Side-chain swaps in a minibinder against a Bacillales carrier domain

The starting design was a 66-residue helical minibinder that laid its second helix across a carrier domain-containing protein from Bacillales. All structures and outcomes here are computed predictions, and none was tested experimentally.

Target sequence: MREKLLELVLKTIDEFNIAYQQKLPLEKGEETPLYGKDGVVDSLGLVSLIVMIEQAIEDEWEVSLILADERALSQKTSPFLNVSLLVNYINSLMDEEIPVWTDRSL

Starting binder: PSEVEREIERLREEAERRAREVMREVEENGASEESIRRAARYIRTLMIVLEMTEEALREEEEAAAQ

The binder's Tyr42, Thr45, Leu46 and Val49 gathered around target Val47, while its Ile48 and Met52 reached a neighbouring patch around target Leu73. At one edge, binder Arg41 formed salt bridges with target Glu54 and Glu58, and at the other, binder Thr53 hydrogen-bonded to target Tyr35. The first helix contributed only Glu14, against target Leu44. Each variant was built on and compared with the best design so far, which I call the reference.

Introduced into the starting design, A15H produced a predicted gain in binding. The alanine, on the first helix, had made no lasting contact, whereas histidine hydrogen-bonded to target Ser43 and leaned on Leu44. Its ring offers both polar nitrogens and a flat face, which probably suited that pair. This became the reference.

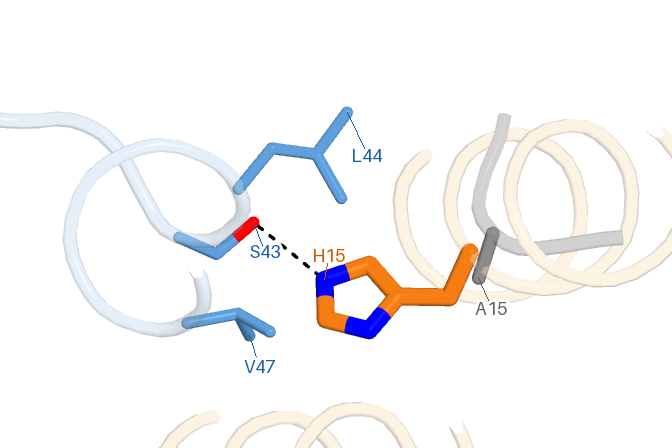
A15H, with the old side chain in gray, the new one in orange and target Ser43, Leu44 and Val47 in blue. Throughout, dashed lines are the polar contacts of just the one model drawn; some don't hold up in repeat predictions, and the text doesn't count them.

R41G, in the second helix, left predicted binding about as it was. Glycine gave up the salt bridges to target Glu54 and Glu58, and binder Thr45 lost touch with target Val51. Those charge pairs apparently added little, as is common where water competes for them. The reference kept Arg41.

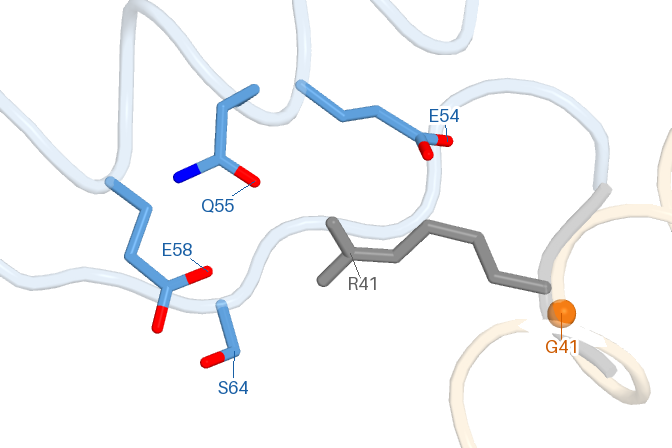
R41G with target Glu54, Gln55, Glu58 and Ser64.

The effect of T53M+E60Y was to lower predicted affinity. Met53 lay against target Tyr35 and Ser43 but lacked threonine's hydrogen bond to Tyr35. Farther along the helix, Glu60 had only grazed target Lys37, and tyrosine found no stable partner. I suspect the missing hydrogen bond, though the swaps were not separated. Neither was kept.

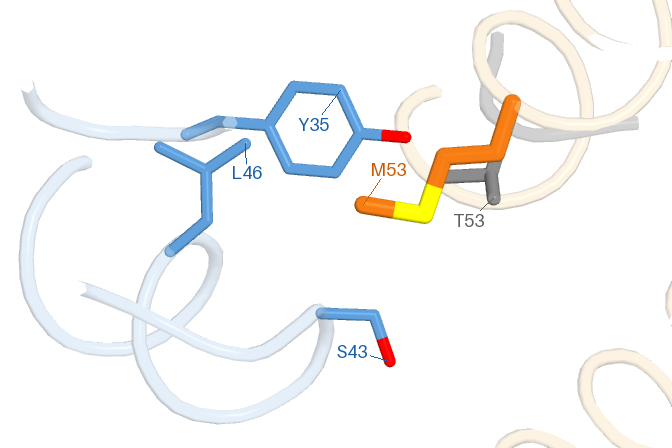
T53M with target Tyr35, Ser43 and Leu46.

Made in the reference, E14F+I48E produced a large loss in predicted binding and was dropped. The binder could not be placed reliably, so its new contacts are unknown. Glu14 had touched target Leu44, and Ile48 had covered target Ala68, Asp69 and Leu73. A carboxylate between nonpolar side chains and an aspartate could well be costly, but Phe14 may share the blame.

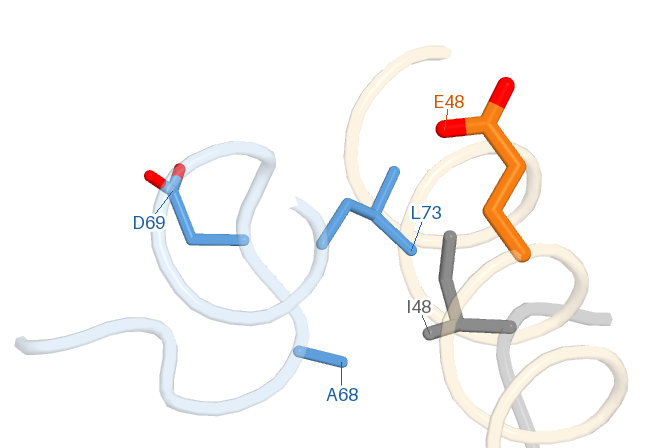
I48E with target Ala68, Asp69 and Leu73.

I48F, in the second helix, strengthened modelled binding. Phenylalanine retained the contacts with target Ala68, Asp69 and Leu73 and also reached Ala72 and Phe80, although binder Arg44 came away from target Ile66. The larger ring seemed to fill this mostly hydrophobic patch better, and it was carried forward.

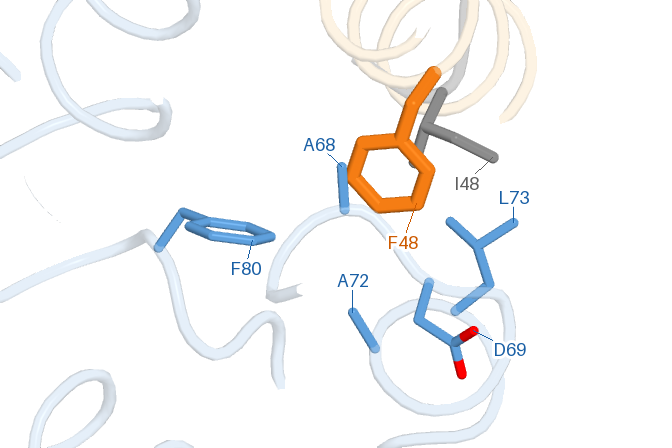
I48F with target Ala68, Asp69, Ala72, Leu73 and Phe80.

What F48L+M52Y did was to lower predicted affinity sharply. Leu48 no longer reached target Ala72 or Phe80. Tyr52 stayed on target Tyr35 and Leu73 and gained a hydrogen bond to Ser78, but lost methionine's contact with Phe80. Withdrawing both side chains from that ring may have outweighed the new bond. The reference stood.

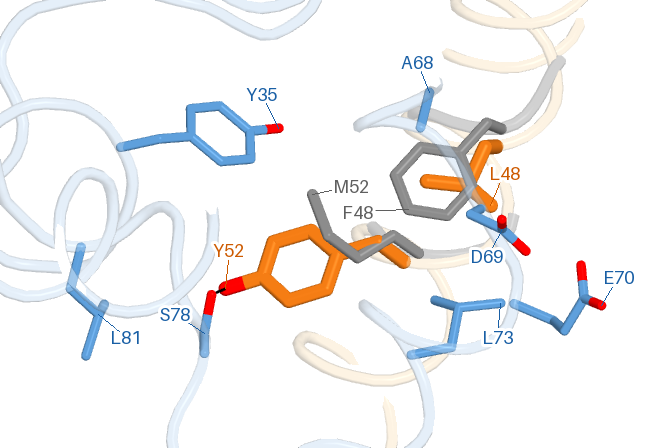
F48L+M52Y with target Tyr35, Ala68, Asp69, Leu73 and Ser78.

Introduced into the reference, Y42F+F48M produced a computed loss in binding and was set aside. Phe42 kept tyrosine's contact with target Val47 and added Val51, while Met48 exchanged target Ala72 and Phe80 for Glu70. The missing ring at position 48 is the likelier cause, though that swap was not made alone.

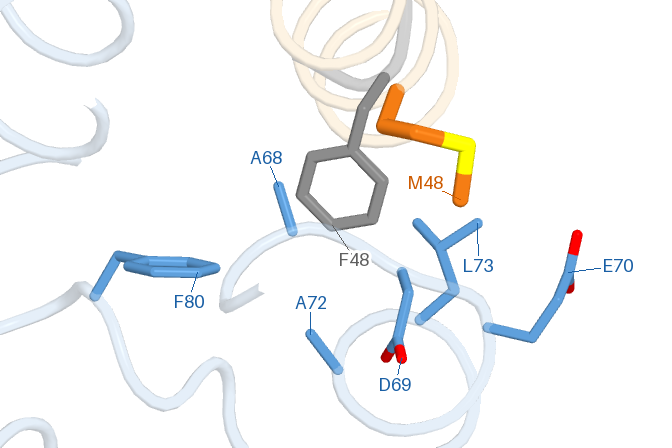
F48M with target Ala68, Asp69, Glu70, Ala72, Leu73 and Phe80.

H15A, a reversion in the first helix, weakened predicted binding. Alanine gave up the hydrogen bond to target Ser43 and the packing against Ser43 and Leu44. The histidine evidently still mattered with Phe48 present, and it stayed.

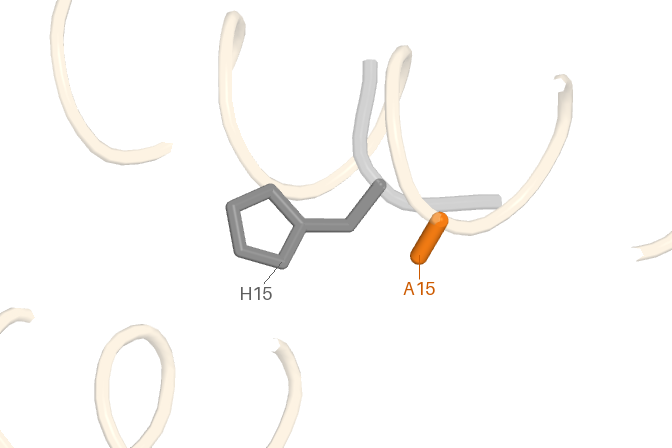
H15A, with the old binder laid onto the new pose.

The effect of T45V+E55R was to raise predicted affinity. Val45 met the same target residues as threonine, Val47, Ile50 and Val51, but offered those nonpolar side chains a methyl in place of a hydroxyl. Glu55 had only brushed target Leu73, whereas arginine rested on it and formed a salt bridge with target Glu70. Binder Tyr42 also picked up target Val51, and binder Arg44 regained target Ile66. Either swap could have supplied the gain, and both entered the reference.

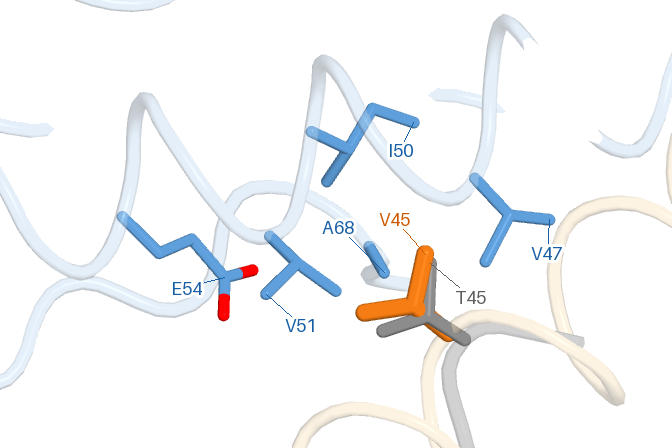
T45V with target Val47, Ile50, Val51, Glu54 and Ala68.

Added to this reference, R41T+Y42F produced no net change in predicted binding. Arg41 had lain along target Val51, Glu54 and Gln55 and paired with Glu58, while threonine hardly reached the surface. Phe42 held target Val47 but lost Val51, and binder Val45 gained target Ala68. Again the arginine looked dispensable, but the swaps were not adopted.

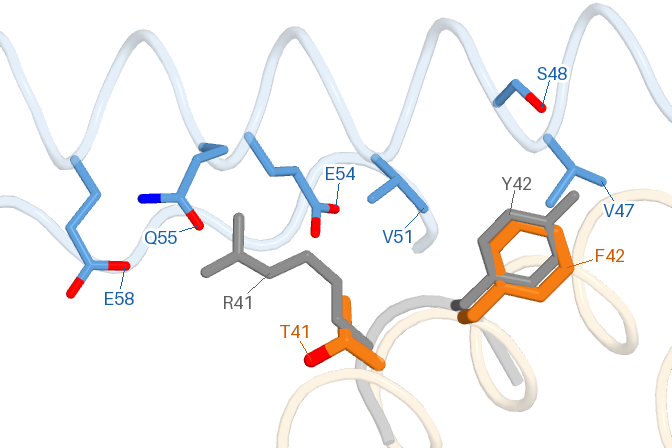
R41T+Y42F with target Val47, Val51, Glu54, Gln55 and Glu58.

T53F, in the second helix, weakened computed binding and was discarded. The ring touched target Tyr35 and Ser43 without hydrogen-bonding to Tyr35. Binder His15 also lost its hold on target Ser43 and Leu44, with binder Glu7 taking over at Ser43. The extra bulk may have shifted how the first helix sat.

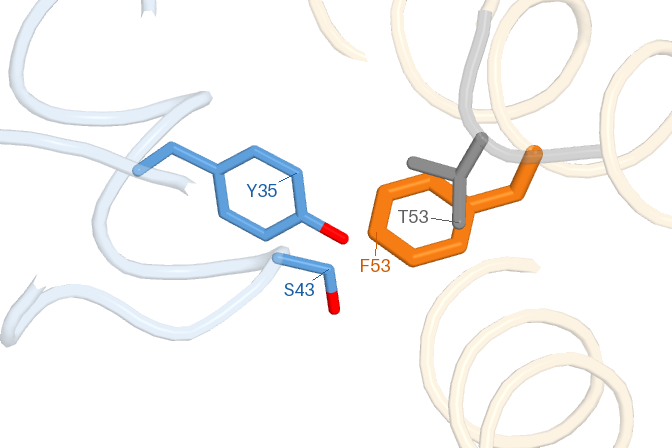
T53F with target Tyr35 and Ser43.

What H15A+V45T did was to lower predicted affinity greatly, so the reference stood. Ala15 again lost target Ser43 and Leu44, while Thr45 kept valine's neighbours and even added target Ala68. H15A alone had cost less, albeit in an earlier reference, which hints that a hydroxyl at position 45 suited this nonpolar spot poorly.

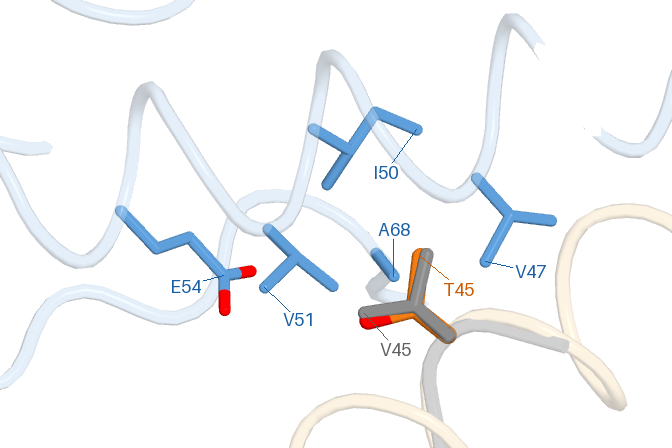
V45T with target Val47, Ile50, Val51, Glu54 and Ala68.

Introduced alone, F48H produced a large loss in modelled binding. Histidine stayed against target Ala68 and Asp69 but let go of Ala72, Leu73 and Phe80, and binder His15 sat less closely on target Ser43. A smaller, more polar ring was apparently no substitute on this patch. Phe48 remained.

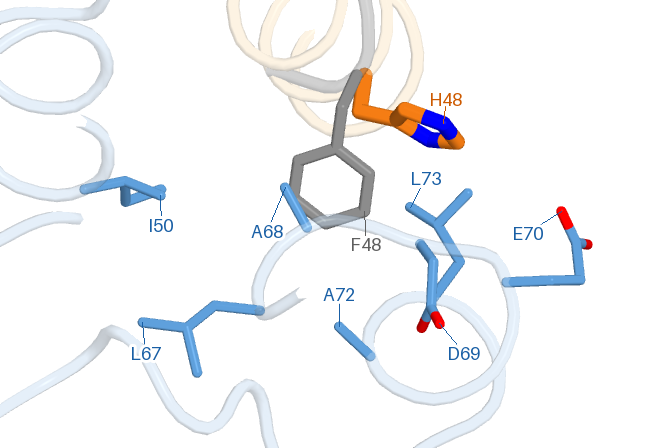
F48H with target Ala68, Asp69, Ala72, Leu73 and their neighbours.

T53R+R55G, both in the second helix, weakened predicted binding and was not kept. Arg53 still hydrogen-bonded to target Tyr35, but Gly55 lost target Glu70 and Leu73. Binder His15 ceded target Ser43 and Leu44 to binder Leu11, and binder Glu7 bonded to target Tyr35. As with T53F, a large residue at 53 accompanied the displacement of His15, though glycine's lost contacts and poor helix propensity could also explain the result.

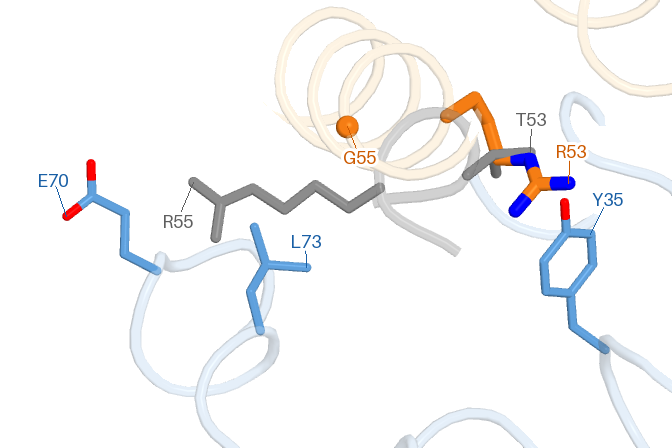
T53R+R55G with target Tyr35, Glu70 and Leu73.

As for E13R, it kept predicted affinity about the same. Neither side chain at this first-helix position engaged the target. Binder Tyr42 gained a hydrogen bond to target Ser48 and binder His15 lost its packing against target Ser43, to no evident net effect. The reference was unchanged.

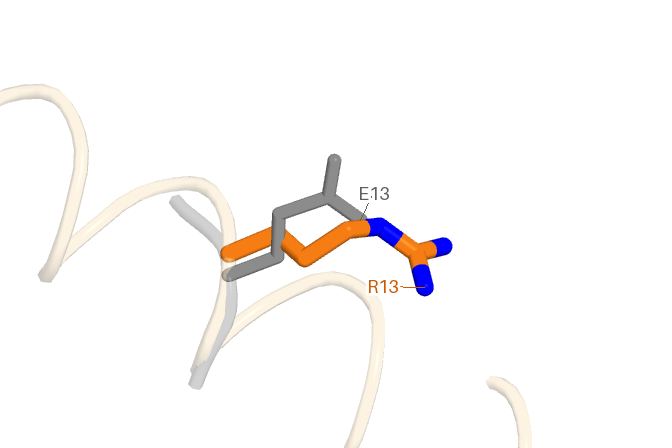
E13R on the binder's first helix.

Made in the reference, R55M produced no net change in computed binding. Methionine preserved the contact with target Leu73 without the salt bridge to Glu70, and binder His15 eased off target Ser43. Whatever position 55 contributed may therefore owe more to packing than to charge. Arg55 was retained.

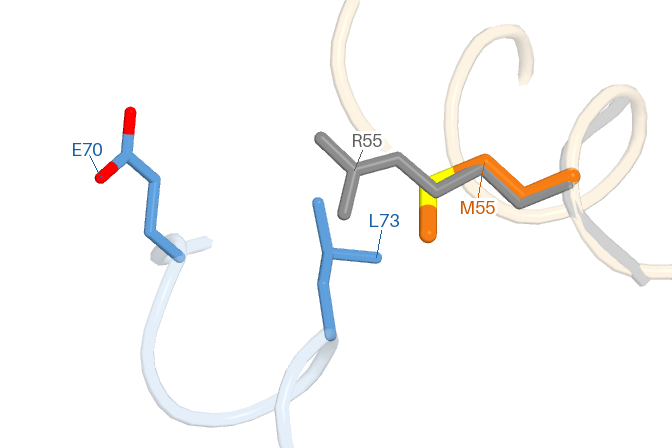
R55M with target Glu70 and Leu73.

E16A, in the first helix, left predicted binding essentially as it was and was not carried forward. Neither residue made a persistent target contact, and looser packing of binder His15 against target Ser43 brought no apparent penalty.

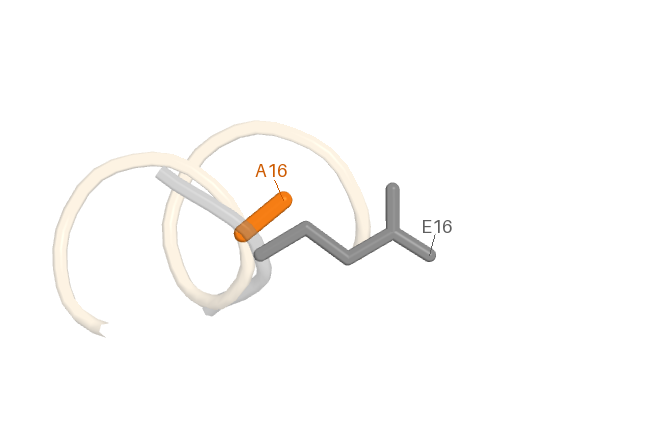
E16A on the binder's first helix.

The best design overall carried A15H+T45V+I48F+E55R. Its interface was modelled with confidence, and it was predicted to bind far better than the start.

Final binder: PSEVEREIERLREEHERRAREVMREVEENGASEESIRRAARYIRVLMFVLEMTERALREEEEAAAQ

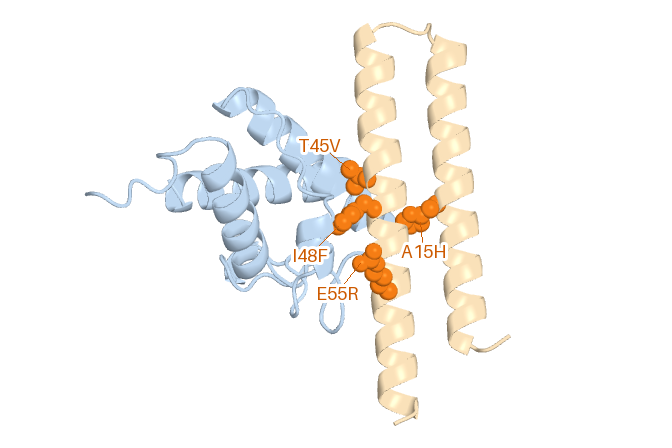
The whole final complex, with the target in pale blue, the binder in pale orange and the side chains that differ from the start as orange spheres.

The predictions favor a binder whose second helix presents a hydrophobic face to this target. The clearest preference was for phenylalanine at binder position 48, reaching target Ala72, Leu73 and Phe80, with Met52 alongside. Valine seemed to suit position 45, against target Val47, Ile50 and Val51, though it was never tested alone. Binder Tyr42, Leu46 and Val49 completed that face. Beside it, the predictions favor histidine at 15 for target Ser43 and Leu44, and a small hydrogen-bonding threonine at 53 for target Tyr35.

At binder position 55, arginine and methionine served about equally against target Leu73, and neither the salt bridge there nor those from position 41 appeared necessary. Positions 13 and 16 tolerated the swaps tried. The changes to avoid, on these predictions, are smaller, polar or acidic side chains at 48, bulky ones at 53, and removal of the histidine at 15.